# Design review: a nanobody against the ribonuclease P protein

The binder covered a face of the gammaproteobacterial ribonuclease P protein component where a helix lies beside several strands. Hydrophobic side chains made up much of this surface, with lysines and arginines around them and in the adjoining loops.

Target sequence: MINYSFNKSLRLLDATAYKAVFDNAQLKVSKQQVLYLACKNGTATPRLGLVIAKKNVRHATQRNRIKRILRESFRLQQHQLGGIDTVVLARRGLDQLDNTALHALFNKLWQQLYEKSLKDKNKADNKAKQQSQKNS

Starting nanobody (VHH, 119 residues): QLQLQESGPGLVKPSETLSLTCTVSGGSVSEDDILWGWIRQPPGKGLEWIGHILYIEFALYEPSLENRVTISVDTSKNQFSLKLSSVTAADTAVYYCARHDLETGLSHRGQGTLVTVSS

Co-folded model of the target and the binder:
């Protein structure tokens, strides 16, 4: 039985990875309770970093609940996200949403992020496809 | 008007700890979605990122400095600080404190303070 876990290859693991997103967040999606900052990472694999501060989510059980739901929503979207690094920052009020509302919120924001990436990706993909067809 | 002011000793002996404070006016160190950071410029070199702190509890540091550096926030004084331990001559630089707004992407930097590491 394979234990289902949040693979290290899907995590922003070091300061350099987080800094790159903070400096280069060309894709941004937000709501009152949460901010997504994202940038392309030059690979095919998406990665996730989390910032869930005690200032914004006071209780550890609530921070852990939000982390689980957010990570699950990311894993379900990873096929569509492609090579995008995302840092998700919790704002005040996020812990007031129940599990159903958190799932809906995060899935909506992942879809919005994906749609923004398609607009930029379609332009880049058309250039790459033309280049790749020339080389094949 | 937002202002950042570095303060601290300009001379530090080798093996001691470099300690700087950034005083923030016209804004709050408790402001949401703001990176409060330190950068430096050694003589004849470019700017080097040292680290940032977010929400007073999420610090990120340059990996080569990680074991020697601490950034912290004092909300009661509206300040944040840098401690860099075990300094050598290679740590001689102009040190700047900085503010980066994650929502707008705008950055602001203090005027800088020279710290010389010398016997």
């Amino acid at each position: 039985m394979i234990n289902y876990s949040f693979n290290k290859s899907l995590r922003l693991l070091d300061a350099t990875a987080y800094k790159a997103v903070f400096d280069n967040a060309q894709l941004k999606v937000s709501k009152q309770q949460v901010l997504y900052l994202a940038c392309k990472n030059g690979t095919a694999t998406p990665r996730l970093g989390l910032v869930i501060a005690k200032k914004n989510v006071r209780h550890a059980t609530q921070r852990n609940r939000i982390k689980r739901i957010l990570r699950e929503s990311f894993r379900l979207q990873q096929h569509q996200l492609g090579g995008i690094d995302t840092v998700v920052l919790a704002r005040r009020g996020l812990d007031q949403l129940d599990n159903t509302a958190l799932h809906a919120l995060f899935n909506k924001l992942w879809q919005q992020l994906y749609e923004k990436s398609l607009k930029d990706k379609n332009k880049a993909d058309n250039k790459a496809k033309q280049q790749s067809q020339k080389n094949s | 008007q937002l202002q950042l002011q570095e303060s601290g000793p300009g001379l530090v002996k080798p093996s001691e700890t470099l300690s700087l404070t950034c005083t923030v006016s016209g804004g709050s160190v408790s402001e949401d979605d703001i990176l409060w950071g330190w950068i430096r410029q050694p003589p004849g070199k470019g700017l080097e990122w040292i680290g940032h702190i977010l929400y007073i509890e999420f610090a990120l540091y340059e990996p080569s400095l990680e074991n020697r550096v601490t950034i912290s926030v004092d909300t009661s004084k509206n300040q944040f600080s840098l401690k860099l331990s075990s300094v050598t001559a290679a740590d001689t630089a102009v040190y700047y404190c900085a503010r980066h707004d994650l929502e707008t992407g705008l950055s602001h930097r203090g005027q800088g303070t020279l710290v010389t590491v010398s016997s």

Numbering runs sequentially along each chain and follows no antibody scheme. The target's helix presented Ala15, Tyr18 and Phe22, its strands Lys28, Leu35, Leu37, Val51 and Leu89, and its loops Lys54, Lys55, Arg91 and Arg92.

All structures and changes in binding were computed, and none was checked by experiment. Each variant was compared with the reference, meaning the best design up to that point.

## 1. Leucine 60 to tyrosine

Leu60, in the binder's CDR2, rested against target Ala15, Tyr18 and Phe22. Judged against the reference, tyrosine conferred greatly diminished predicted binding and was dropped. The variant could not be placed reliably on the target. The space beside the helix may have been too tight for a phenol ring.

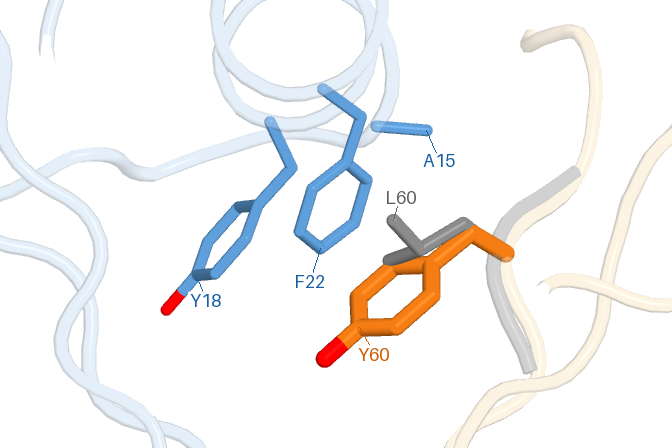
Leucine 60 to tyrosine, laid onto the earlier design's pose, with the old side chain in gray, the new in orange and target Ala15, Tyr18 and Phe22 in blue. These views use one predicted model apiece and draw its polar contacts as dashes; the text goes by what most predictions agree on, which may be fewer bonds.

## 2. Serine 30 to glutamine

Ser30 in CDR1 hydrogen-bonded through its backbone to target Lys55. Glutamine yielded a binder predicted to grip far less firmly, and the reference stood. No dependable bound structure emerged. Since glutamine has the same backbone atoms to offer, the original contact did not explain the loss.

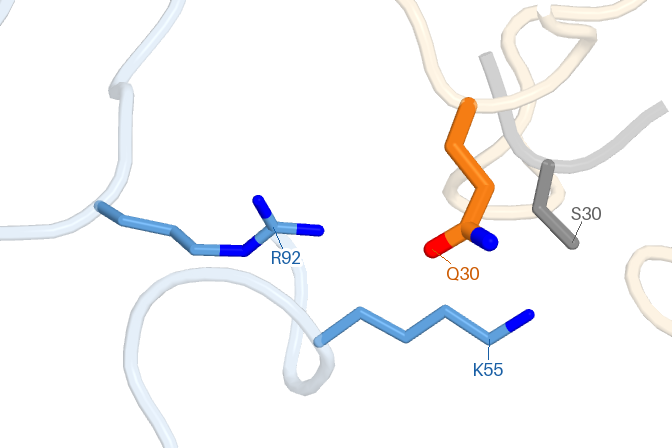
Serine 30 to glutamine, with target Lys55 and Arg92.

## 3. Aspartate 32 to tryptophan

Asp32 in CDR1 formed salt bridges with target Lys55 and Arg92. The computed verdict on tryptophan was a large loss, so aspartate stayed. The binding geometry became uncertain. Removing a charge that paired with both basic residues was a likely cause, though the bulk of the indole may also have mattered.

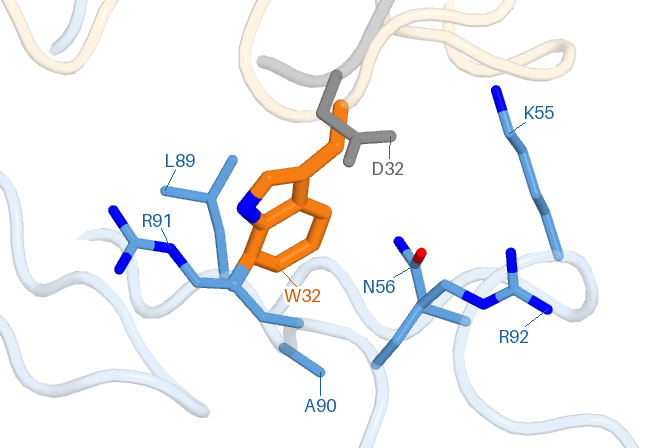
Aspartate 32 to tryptophan, with target Lys55, Asn56, Arg91 and Arg92 among the residues drawn.

## 4. Glutamate 103 to leucine

Glu103 in CDR3 made a salt bridge with target Arg91 and used its backbone to hydrogen-bond to target Lys28. In silico, leucine raised affinity, and this variant became the reference.

Leu103 kept the backbone bond and traded the salt bridge for packing against target Leu35. Elsewhere, binder Phe58 gained contact with target Tyr18. Covering a hydrophobic strand residue was probably worth more than the ion pair, especially as Arg91 had another partner in binder Asp33.

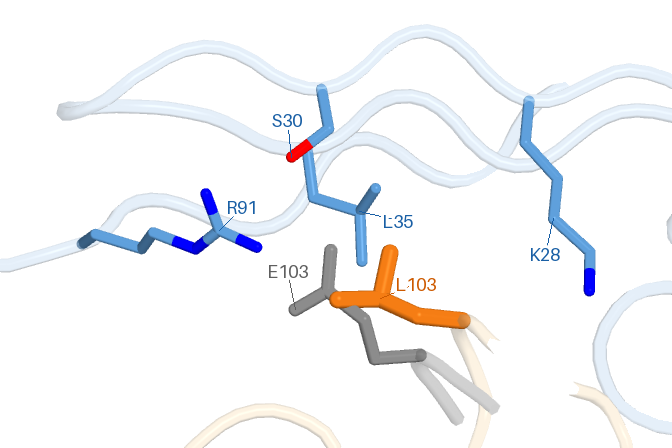
Glutamate 103 to leucine, with target Lys28, Ser30, Leu35 and Arg91.

## 5. Leucine 102 to tryptophan

Leu102 in CDR3 lay against target Phe22 and Leu37, with its backbone bonded to target Lys28. When tryptophan was introduced, predicted binding weakened sharply, and leucine was retained. The complex could not be modelled with confidence. An indole was plausibly too large for this spot between helix and strand.

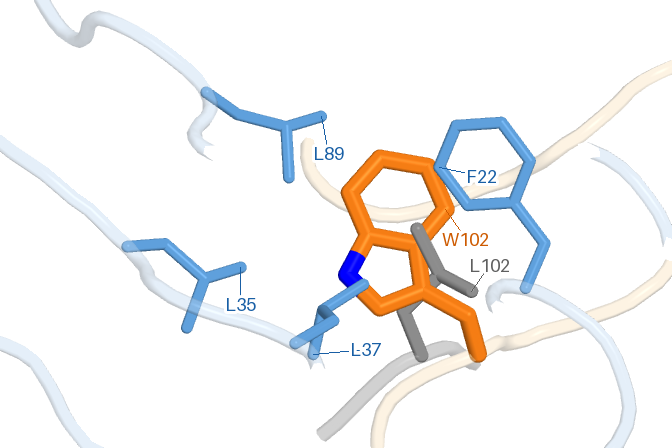
Leucine 102 to tryptophan, with target Phe22, Leu35, Leu37 and Leu89.

## 6. Leucine 103 to valine

Binder Leu103 touched target Leu35 and held the backbone bond to target Lys28. With valine in place, the binder underperformed the reference in the prediction and was set aside. Val103 kept both interactions, so no missing partner accounted for the drop. Its shorter, beta-branched side chain may have covered the target leucine less fully.

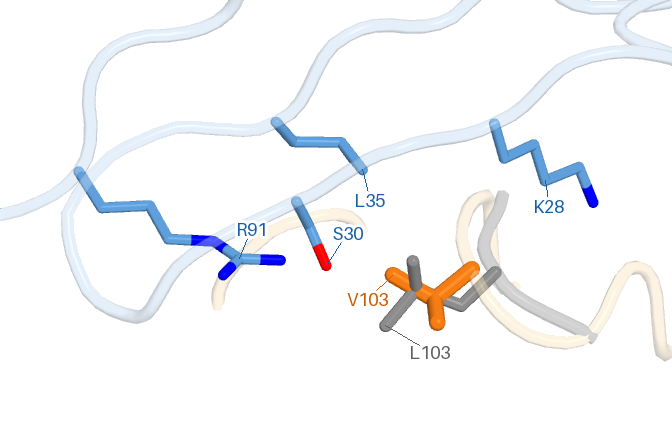
Leucine 103 to valine, with target Lys28, Ser30, Leu35 and Arg91.

## 7. Histidine 100 to lysine

His100 in CDR3 only grazed target Phe22 in the current reference. Judged against that design, lysine conferred improved predicted binding and was carried forward with Leu103.

Lys100 donated a hydrogen bond to the backbone of target Phe22, much as histidine had bonded there in the starting design. A long, flexible amine probably reached the helix backbone more easily than a short ring. Although the target was rich in basic residues, nearby target Asp23 may have made a positive charge welcome here.

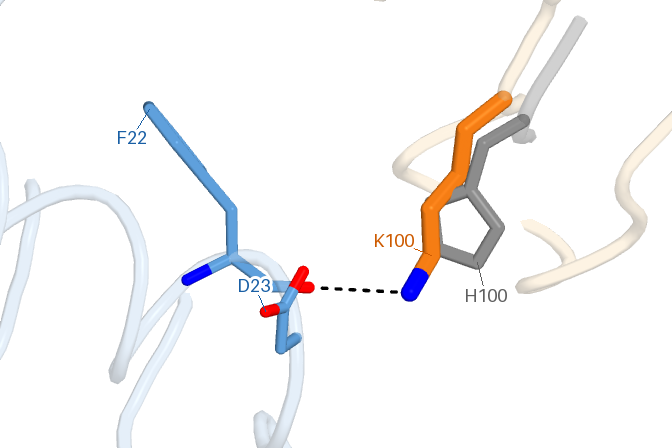
Histidine 100 to lysine, with target Phe22 and Asp23.

## 8. Alanine 59 to proline

Ala59 in CDR2 had no persistent contact with the target. Proline yielded a binder expected to grip about as firmly, leaving the reference unchanged. Pro59 also stayed clear of the target, while neighbouring Leu60 picked up contact with target Phe22. The backbone apparently accepted the ring's constraint without profiting from it.

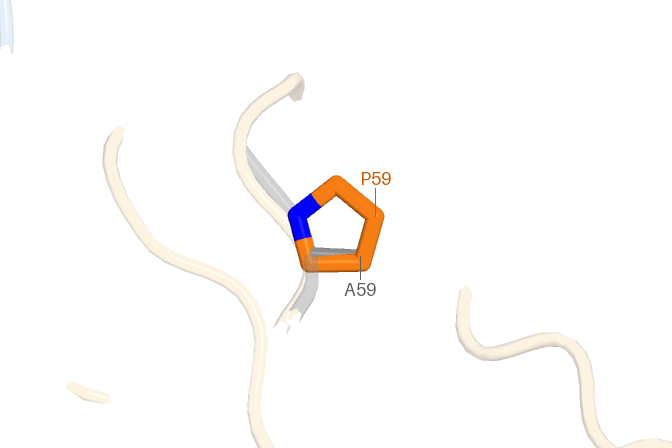
Alanine 59 to proline, with no target residue near enough to be drawn.

## 9. Glycine 105 to serine

Gly105 in CDR3 lightly brushed target Lys28. The computed verdict on serine was neutral, and it was not adopted. Ser105 did add a hydrogen bond to that lysine. Such a bond may only have repaid the cost of taking both groups away from water.

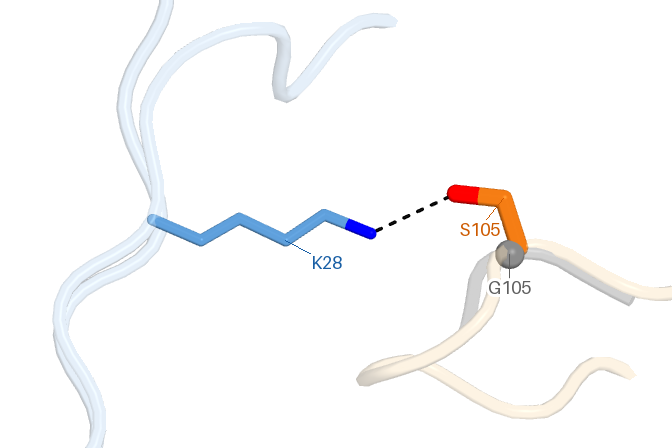
Glycine 105 to serine, with target Lys28.

## 10. Serine 30 to glycine

Binder Ser30 still met target Lys55 through a backbone hydrogen bond. In silico, glycine left affinity essentially unaltered, and serine stayed. Gly30 made the same bond, which suggested that the serine side chain contributed little.

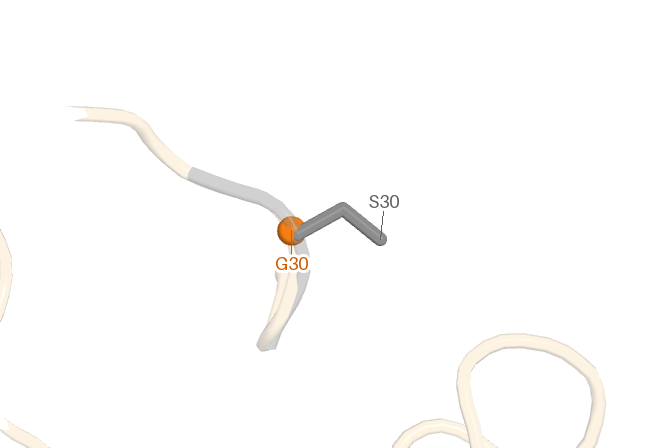
Serine 30 to glycine, with no target residue close enough to appear.

## 11. Phenylalanine 58 to tyrosine

Phe58 in CDR2 leaned on target Val51. When tyrosine was introduced, predicted binding stayed about the same, and the reference was kept. Tyr58 preserved the packing and hydrogen-bonded to the backbone of target Leu50, while binder Trp49 gained contact with target Ala15. The hydroxyl seemed to fit, but desolvating it may have offset the new bond.

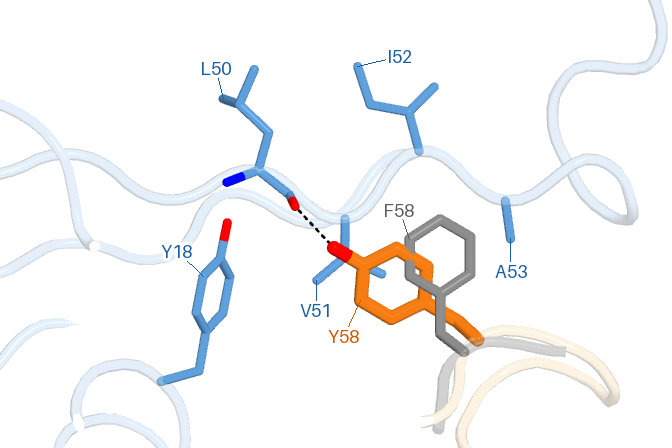
Phenylalanine 58 to tyrosine, with target Tyr18, Leu50, Val51, Ile52 and Ala53.

## 12. Glutamate 57 to isoleucine

Glu57 in CDR2 lay along target Ala53 and Lys54 and hydrogen-bonded to the backbone of the latter. With isoleucine in place, the binder fell far below the reference in the prediction and was discarded. No trustworthy bound arrangement was found. Isoleucine offers neither a side-chain hydrogen-bond acceptor nor a negative charge, and this basic loop probably favored both.

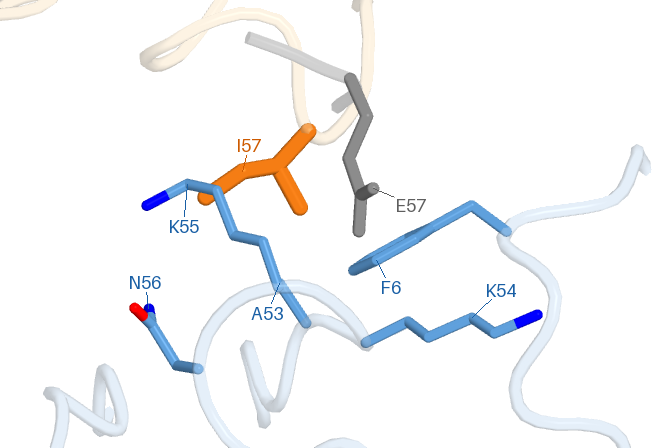
Glutamate 57 to isoleucine, with target Phe6, Ala53, Lys54, Lys55 and Asn56.

## 13. Leucine 102 to phenylalanine

Binder Leu102 contacted target Phe22 and Leu37 and bonded through its backbone to target Lys28. Against the reference, phenylalanine conferred much poorer predicted binding and was not kept.

Phe102 reached the same hydrophobic partners but lost the backbone bond, and binder His52 lost contact with target Phe22. A new salt bridge from binder Lys100 to target Asp23 did not make up the difference. Together with the tryptophan result, this suggested that an aromatic ring pushed the surrounding interface out of position.

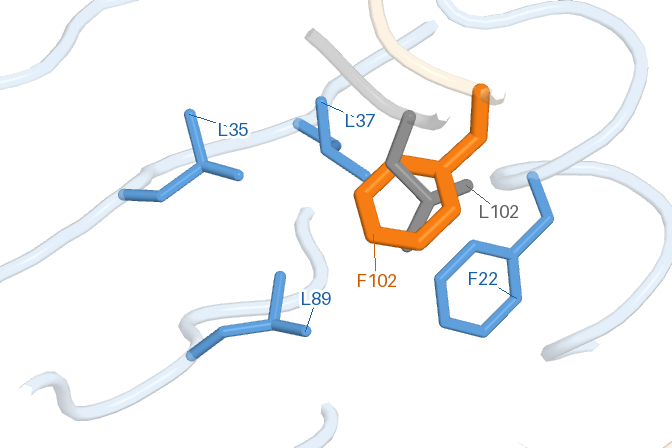
Leucine 102 to phenylalanine, with target Phe22, Leu35, Leu37 and Leu89.

## 14. Serine 30 to glutamine

Binder Ser30, with its backbone bond to target Lys55, was again changed to glutamine, now in a reference carrying Lys100 and Leu103. This yielded a binder predicted to grip about as firmly, so serine remained.

Gln30 preserved the backbone bond. The contrast with variant 2 may mean that the altered CDR3 made the complex more tolerant, or that the earlier prediction was unstable. The contacts did not settle which.

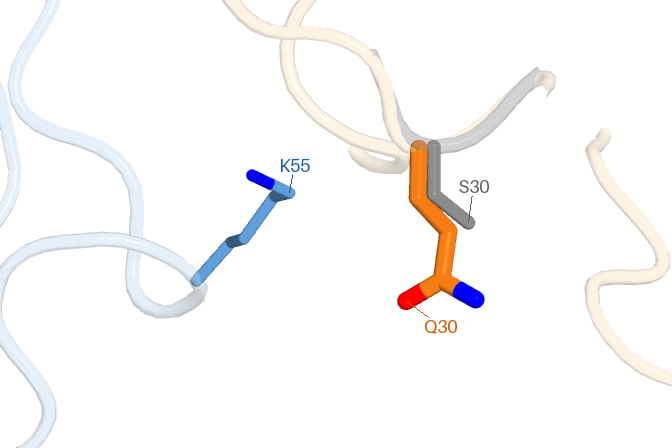
Serine 30 to glutamine, with target Lys55.

## 15. Aspartate 33 to glutamate

Asp33 in CDR1 touched target Leu35 and formed a salt bridge with target Arg91. The computed verdict on glutamate was a gain, and it joined Lys100 and Leu103 in the reference. Glu33 had the same partners, so the contacts alone did not explain the improvement. Its extra methylene may have allowed a less strained salt bridge or closer packing against the leucine.

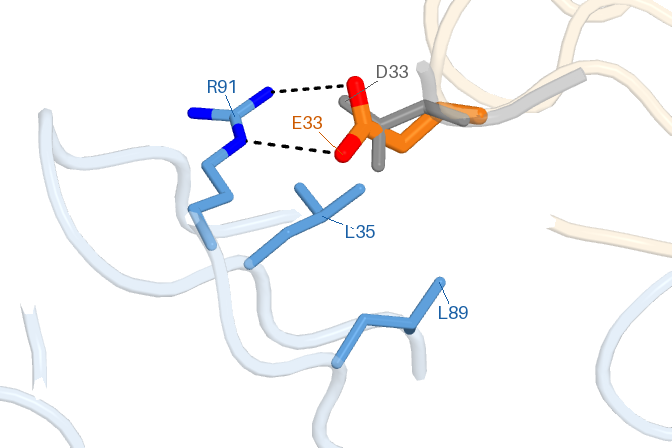
Aspartate 33 to glutamate, with target Leu35, Leu89 and Arg91.

## 16. Tyrosine 55 to leucine

Tyr55 in CDR2 covered target Val51, Ala53 and Leu89. In silico, leucine made no appreciable difference to affinity, and tyrosine was retained.

Leu55 sat against target Ala53 and Lys55. Binder Leu54 gained contact with target Phe22, while binder Ile56 and Leu103 lost their packing against target Lys55 and Leu35, respectively. The interface appeared to rearrange around the smaller side chain, with gains and losses roughly cancelling.

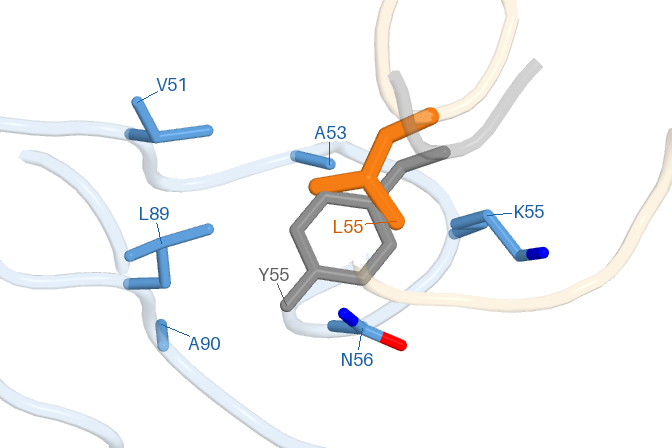
Tyrosine 55 to leucine, with target Val51, Ala53, Lys55 and Leu89 among the residues drawn.

## 17. Serine 30 to glycine

Binder Ser30 kept its backbone bond to target Lys55 in the reference that now included Glu33. When glycine was introduced here, predicted binding stayed about the same, and the reference stood. Gly30 again retained the bond, consistent with a contact that needed no side chain.

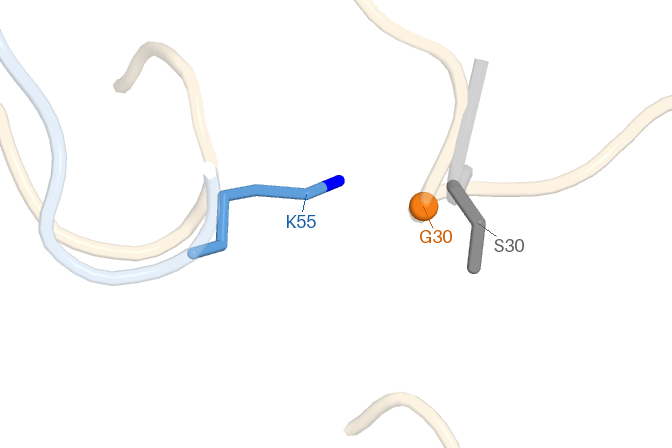
Serine 30 to glycine, with target Lys55.

## The resulting design

The best design was variant 15, which combined aspartate 33 to glutamate, histidine 100 to lysine and glutamate 103 to leucine. It was predicted to bind far better than the starting nanobody, and its interface was modelled with confidence.

Final sequence: QLQLQESGPGLVKPSETLSLTCTVSGGSVSEDEILWGWIRQPPGKGLEWIGHILYIEFALYEPSLENRVTISVDTSKNQFSLKLSSVTAADTAVYYCARKDLLTGLSHRGQGTLVTVSS

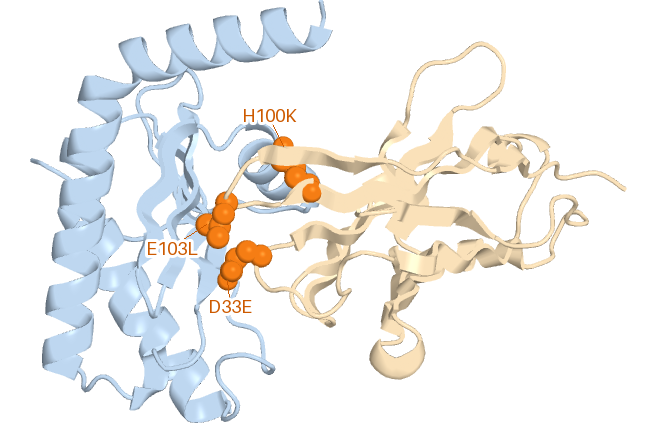
The whole final complex, with the target in pale blue, the binder in pale orange and the side chains that differ from the start as orange spheres.

## What this target wanted from a binder

The predictions favored acidic side chains facing the target's basic loops. Binder Asp32 paired with target Lys55 and Arg92, binder Glu33 with target Arg91, and binder Glu57 bonded to the backbone of target Lys54 and Lys55. Glutamate was preferred to aspartate at position 33, and the hydrophobic substitutions tried at 32 and 57 brought large predicted losses.

Over the helix and strands, the predictions favored leucine at binder positions 60, 102 and 103. These covered target Ala15 and Tyr18, Phe22 and Leu37, and Leu35, respectively. Fit seemed to matter as much as hydrophobicity, and the choices to avoid were the aromatic rings tried at 60 and 102, along with valine or glutamate at 103. The backbone bonds from 102 and 103 to target Lys28 also looked worth preserving. At binder position 100, lysine was favored over histidine as a donor to the helix backbone, reaching target Phe22 when introduced and Asp23 in the final model.

The substitutions tried at binder positions 55, 58, 59 and 105 were tolerated, as were those at 30 once CDR3 carried Lys100 and Leu103. Added hydrogen bonds at 58 and 105 brought no predicted gain, so a new contact was not in itself a sign of a better design.